Mutating a minibinder against a Shinella DUF982 protein

An isoleucine in one of the target's helices, surrounded by binder side chains, is the landmark of this site. The target is a DUF982 domain-containing protein from Shinella, possibly just one domain of it, and the binder is a 79-residue minibinder.

Target sequence: MHSNSFQPEELTAVKAVYDDIVAQDWFDQTEEARLSFARYLIDTYSISAITSERFRKIVECSARTHYSRKR

Starting binder: MSLKEFKRKLEKFVKDLEELGVPEDLQNLGIIVVLAYEIERRTGRQYIDIEEHEREFKRRAKGNPEAIRVFDELVKAIL

Predicted complex (target, then binder):
Amino acid sequence: MHSNSFQPEELTAVKAVYDDIVAQDWFDQTEEARLSFARYLIDTYSISAITSERFRKIVECSARTHYSRKR
Amino acid sequence: MSLKEFKRKLEKFVKDLEELGVPEDLQNLGIIVVLAYEIERRTGRQYIDIEEHEREFKRRAKGNPEAIRVFDELVKAIL
Repeated sequence: MHSNSFQPEELTAVKAVYDDIVAQDWFDQTEEARLSFARYLIDTYSISAITSERFRKIVECSARTHYSRKR
Repeated sequence: MSLKEFKRKLEKFVKDLEELGVPEDLQNLGIIVVLAYEIERRTGRQYIDIEEHEREFKRRAKGNPEAIRVFDELVKAIL
């Protein structure tokens, strides 16, 4: 049976992406948005074969659409 | 479809879009939609309006029918 949990290095990589994106000026700082984005990152990483750099670009694109502060 | 098979098909999908000359931002939109379908299938969670984003992908890909075909083929395999 393959493990369905993150390895330490995988969790570190996901956290680095999370920290980088939630630090952006446009990111919605509500707790709801941060928690939803964290869940989104974990779900997306779990199923994708996409490289670290491409992964960041894809989830940033989605986050700009769905987790941006309203002006 | 197994997770291993999905990952392989996703990798091929990305490579196909690159070879078809799809701009990276449109590739990313297509990837977002495909991932959203698979996330919903596996977890029941829906983070985006999948159909709305799919329509936008197809609108922007209108000039590249082969890109639409490979996208539809992967979505069909997920569903």

All structures and effects here are computed, not measured, with each outcome resting on a model's rating of the interface. Each variant is built from the current lead, initially the starting binder, and compared with it. Mutations are always in the binder and carry forward only where stated.

1. What does K9R, in helix 1, do? Result: Predicted binding is essentially unchanged. Neither lysine nor arginine makes a lasting contact with the target here, and the swap preserves the positive charge.

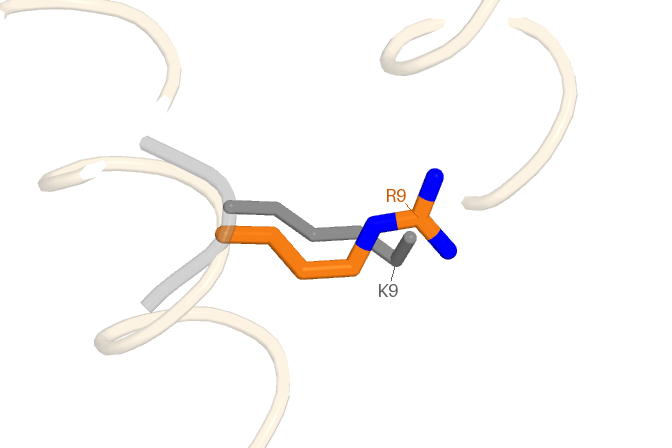
K9R, with no target residue near enough to draw; close-ups show old side chains in gray, new ones in orange and target residues in blue. In every panel, a dashed line is a polar contact in that particular model; the description keeps to bonds found in a majority of the models.

2. How does I48D, in the loop after helix 2, fare? Result: The variant is far less likely to bind, by the model. The isoleucine rests against target H66, whereas the aspartate variant cannot be placed with confidence. A charged group probably makes a poor substitute for a nonpolar surface against that ring.

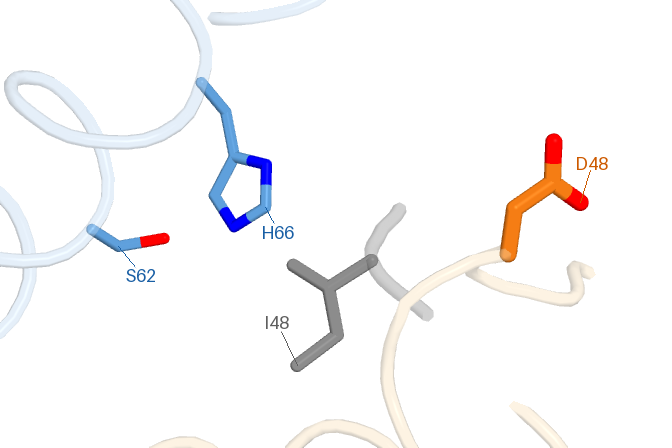
I48D laid onto the earlier design's pose, beside target S62 and H66.

3. What follows from Y47G, in the same loop? Result: The modelled interface deteriorates sharply. The tyrosine lies against target R39, Y40 and D43 and hydrogen-bonds to D43. Glycine offers only a backbone hydrogen bond to target Y67, and binder K7 loses touch with target S48. The ring and its hydroxyl appear to anchor this loop.

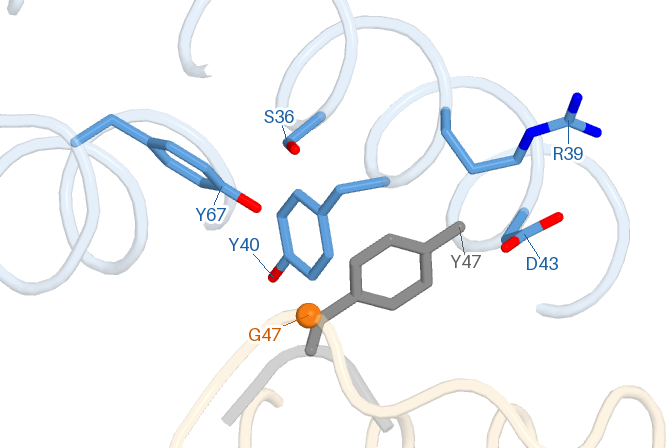
Y47G with target S36, R39, Y40, D43 and Y67.

4. What is the effect of R45Q, also in this loop? Result: Predicted binding is weaker. Arginine packs against target R39 and forms a salt bridge with target D43. The shorter, neutral glutamine only grazes them, so the missing charge pair is a likely cause. Binder K7 again loses its contact with target S48.

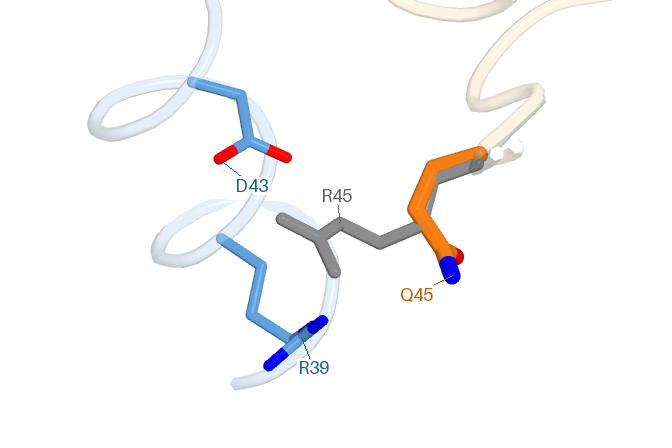
R45Q near target R39 and D43.

5. How does the loop respond to I48V? Result: This mutation is predicted to boost binding, and the variant becomes the current lead. Valine packs against target H66 just as isoleucine does, so the contacts do not explain the gain. Unlike aspartate, it keeps the position nonpolar and branched.

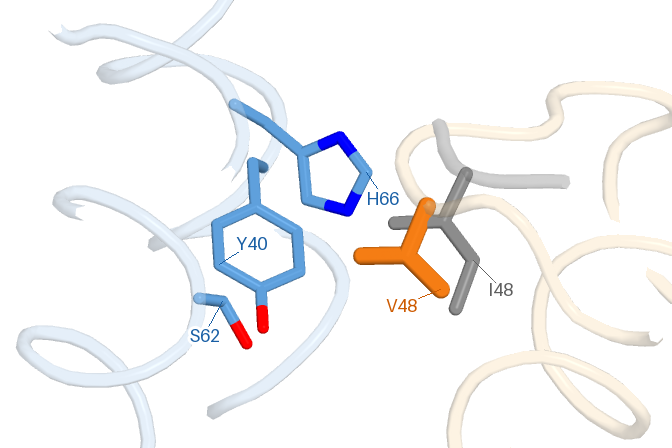
I48V with target Y40, S62 and H66.

6. What happens when E18M in helix 1 joins I31Y and E38L in helix 2? Result: Predicted binding is much weaker, and the model finds no reliable arrangement for the pair. In the current lead, E18 forms a salt bridge with target R54, I31 touches target I58, and E38 touches target I47. Removing two negative charges or adding a bulky ring could each matter, but their effects cannot be separated.

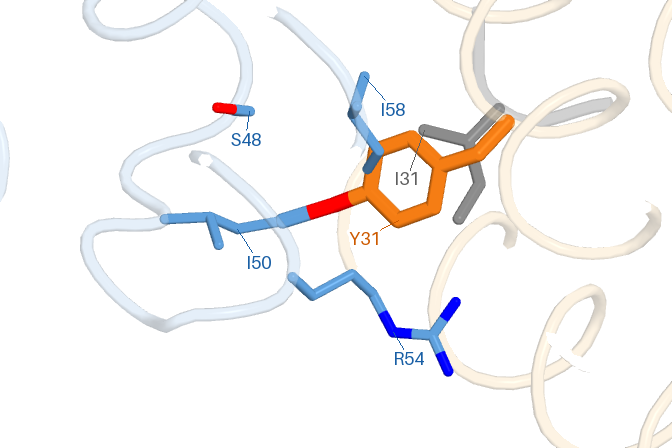
I31Y, one of this variant's mutations, with target S48, I50, R54 and I58.

7. What does V14Q, in helix 1, do? Result: It is expected to hurt. Valine hardly reaches target R54, while the longer glutamine packs against it, but the salt bridge between binder E18 and R54 disappears. The new contact may not repay the loss of that charge pair.

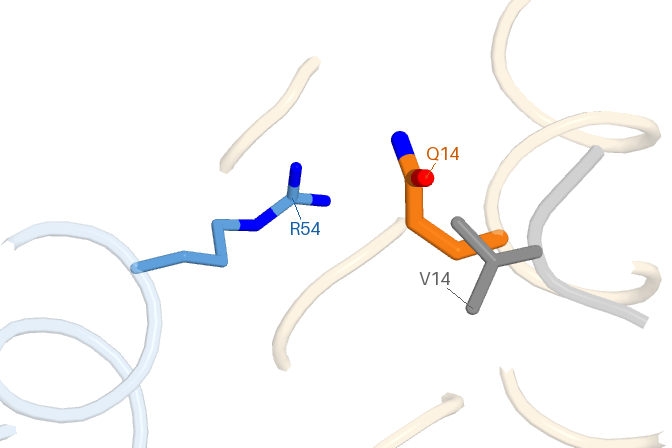
V14Q beside target R54.

8. How does N28W, in helix 2, fare? Result: It is predicted to diminish binding greatly. Asparagine hydrogen-bonds to target R54 and packs against target I58. Tryptophan does neither and leans on target K57 instead, suggesting that a compact polar side chain fits this spot better than a large ring.

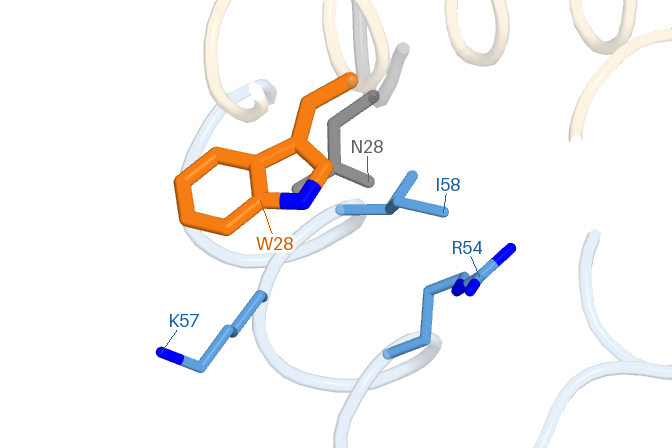
N28W with target R54, K57 and I58.

9. What follows from F6I, in helix 1? Result: The modelled interface deteriorates badly. Phenylalanine packs against target I47, which isoleucine only brushes. Binder E24 gains packing and a salt bridge with target R54, yet this does not compensate. Being hydrophobic seems insufficient here without the ring's reach or shape.

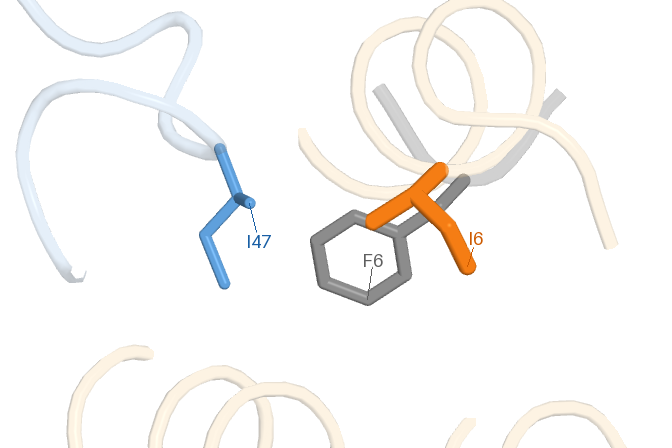
F6I near target I47.

10. What do F6Q in helix 1 and N28V and I31F in helix 2 do together? Result: By the model, this variant is much less likely to bind. Q6 scarcely meets target I47. V28 gives up the hydrogen bond to target R54 while adding target K57 and C61 to its contact with I58, and F31 spreads from I58 onto target I50 and R54. Nearby contacts shuffle too, with binder I32 leaving target I58 and binder L35 moving from target S48 to I58. No mutation is isolated, though positions 6 and 28 have each proved sensitive alone.

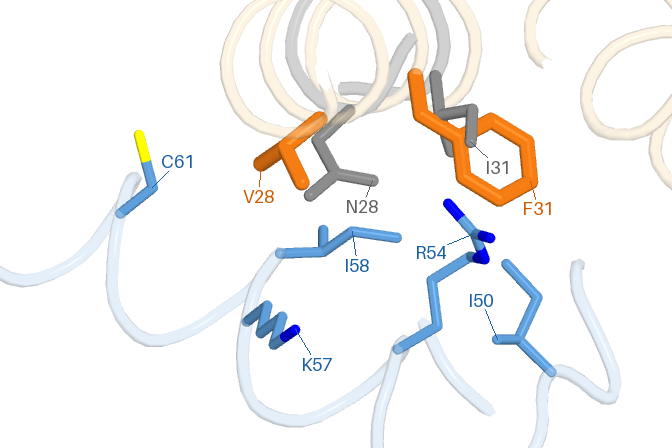
N28V and I31F with target I50, R54, K57, I58 and C61.

11. What is the effect of F6R, in helix 1? Result: Predicted binding is far weaker. Arginine still packs against target I47 and even hydrogen-bonds to its backbone, although binder K7 loses its own contact with I47. Touching that residue is apparently not enough. The aromatic ring may provide a fit, or support for the binder's fold, that neither arginine nor isoleucine can.

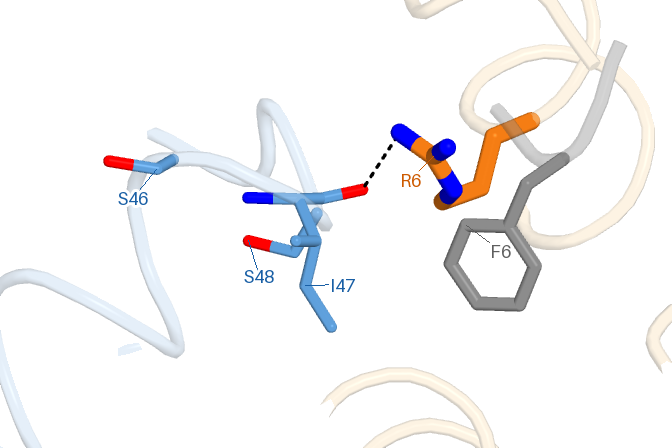
F6R with target S46, I47 and S48.

12. How does the combination of E11R, L35M and H53M, in helices 1, 2 and 3 respectively, fare? Result: Predicted binding is stronger, and all three carry forward in the current lead. R11 reaches target A49, where glutamate has no stable contact. M35 keeps leucine's packing against target I47 and exchanges target S48 for T44. M53 replaces a hydrogen bond to target H66 with packing against it. Long, flexible side chains may settle well on these surfaces, but the credit belongs to the set.

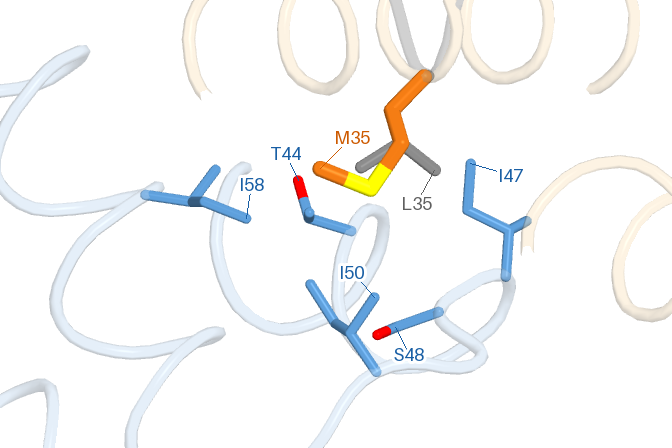
L35M with target T44, I47, S48, I50 and I58.

13. What happens with V14Q in helix 1, E38D in helix 2 and K76E in helix 4? Result: The modelled interface deteriorates steeply. Q14 again meets target R54 as binder E18 loses its salt bridge there. D38 nearly loses the contact glutamate makes with target I47, and position 76 has no consistent partner before or after. Binder R11 gains a hydrogen bond to the backbone of target A49 and binder E24 packs against R54, without rescuing the variant.

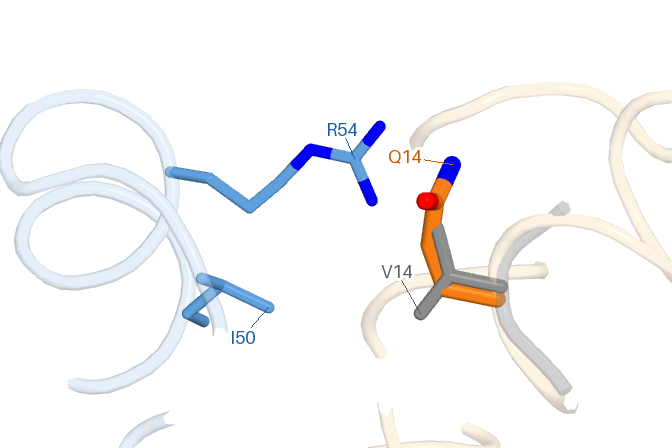
V14Q, from the variant with E38D and K76E, near target I50 and R54.

14. What if V14Q and E38D are instead joined by E52M, in helix 3? Result: This set is expected to hurt. Q14 packs against target R54, binder E18 loses its bridge, and D38 falls short of target I47, all as before. M52 skims target T65 and H66, where glutamate has no regular contact, and binder E24 gains packing and a salt bridge with R54. These additions might explain why the drop is smaller than in the previous variant, though the two also differ at position 76.

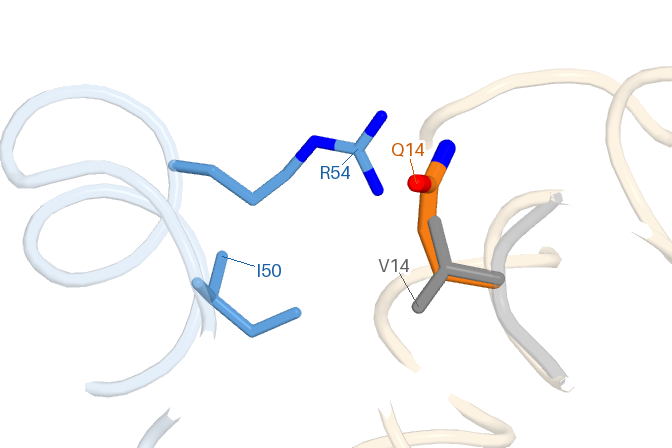
V14Q, from the variant with E38D and E52M, near target I50 and R54.

15. What do K4R and V14Q in helix 1 do alongside I31L in helix 2? Result: Predicted binding stays about level, and the current lead is kept. Position 4 makes no lasting target contact either way, and L31 packs against target I58 as isoleucine does. Q14 once more meets target R54 while the bridge from binder E18 is lost. That trade seems tolerable in this setting, for reasons the contacts do not reveal.

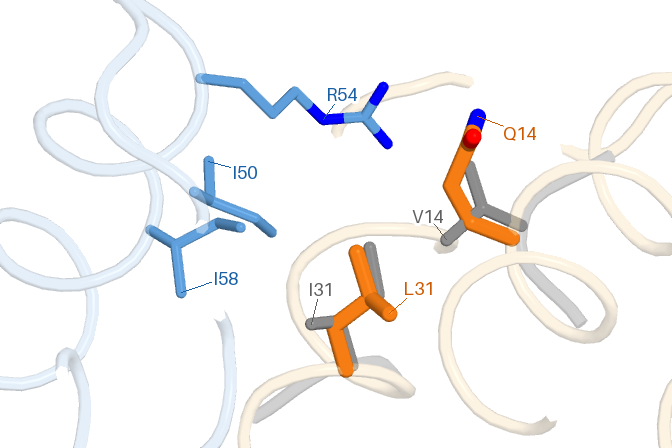
I31L and V14Q with target I50, R54 and I58.

16. How does E38D, in helix 2, fare alone? Result: It is predicted to diminish binding severely. Aspartate keeps the charge but is one methylene shorter, and it only grazes target I47 where glutamate packs against it. Length therefore seems important, and this mutation plausibly contributes to the losses in variants 13 and 14.

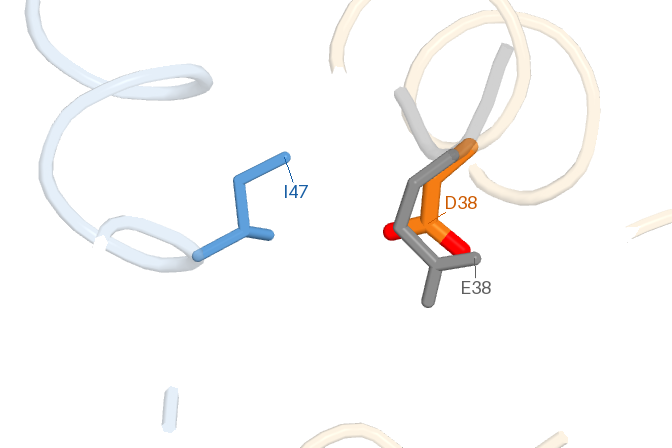
E38D near target I47.

17. What follows from R41K, in helix 2? Result: The modelled interface is about the same. Both side chains are positive, and neither holds a contact with the target.

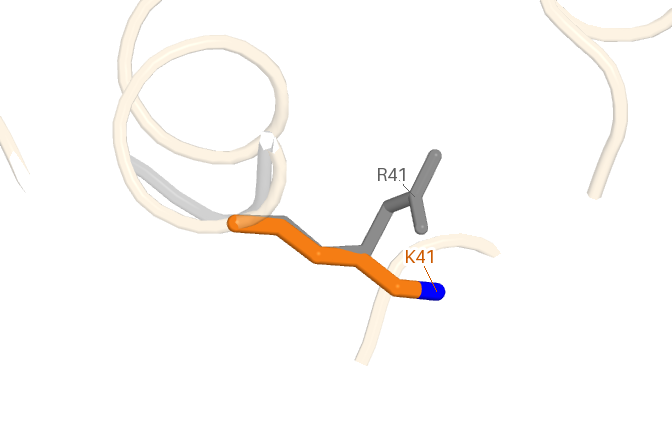
R41K, with no target residue close enough to be shown.

18. What happens when E38K and T43I in helix 2 accompany Y47G in the loop? Result: Binding is far less likely, by the model, which gives no dependable placement. In the current lead, E38 packs against target I47, T43 lightly touches target D43, and Y47 engages target R39, Y40 and D43. Y47G alone is very costly in variant 3 and could be sufficient here, so little can be concluded about the other two.

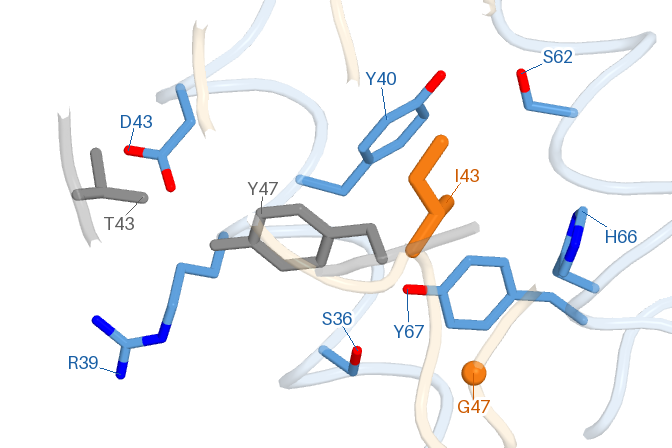
Y47G and T43I laid onto the earlier design's pose, with target residues including R39, Y40, D43 and Y67.

19. What is the effect of Q27K, in helix 2? Result: Predicted binding is weaker. Glutamine hydrogen-bonds to target R54, whereas lysine brings a positive charge close to that arginine and probably repels it. Binder E24 switches its salt bridge from target K57 to R54, and binder M35 gains a contact with target S48.

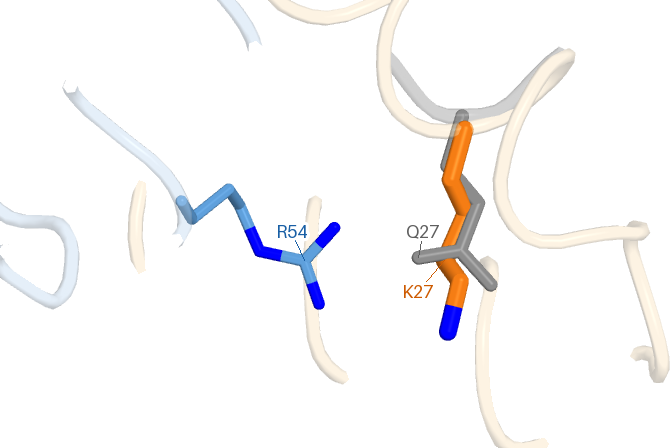
Q27K beside target R54.

The best design overall is variant 12, carrying E11R, L35M, I48V and H53M. Its predicted binding is much stronger than that of the starting binder, and its interface is modelled with confidence.

Final binder: MSLKEFKRKLRKFVKDLEELGVPEDLQNLGIIVVMAYEIERRTGRQYVDIEEMEREFKRRAKGNPEAIRVFDELVKAIL

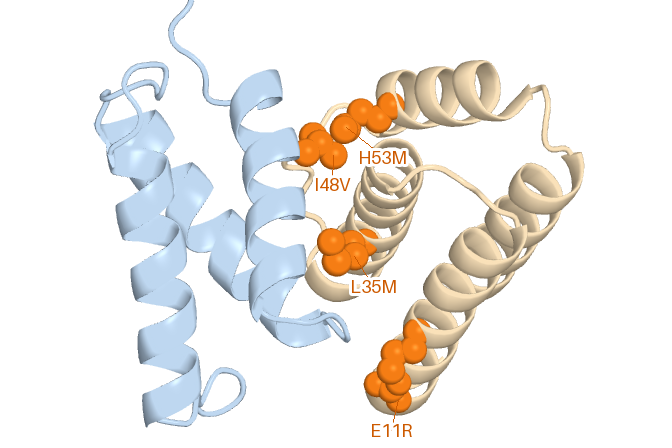
The whole final complex, with the target in pale blue, the binder in pale orange and side chains that differ from the start as orange spheres.

The predictions favor a close fit around target I47, which is enclosed by binder L3, F6, K7, M35, E38 and I39. Position 6 does best with its aromatic ring, and position 38 with the reach of glutamate. Near target R39, Y40 and D43, they favor the ring and hydroxyl of binder Y47 and the positive charge of binder R45. Target H66 is best met by nonpolar side chains, binder V48 and M53, although M53, like M35 and R11, is supported only as part of a set.

Around target R54 and K57, the model prefers acidic partners, binder E18 and E24, and neutral hydrogen-bonding ones, binder Q27 and N28, while the aliphatic binder I31 and I32 cover target I58. The changes it disfavors are shortening binder positions 38 or 45, removing the rings at 6 or 47, and placing aspartate at 48, tryptophan at 28 or lysine at 27. Glutamine at binder position 14 is also best avoided, since it consistently costs the salt bridge to target R54 and appears in no variant predicted to bind more strongly.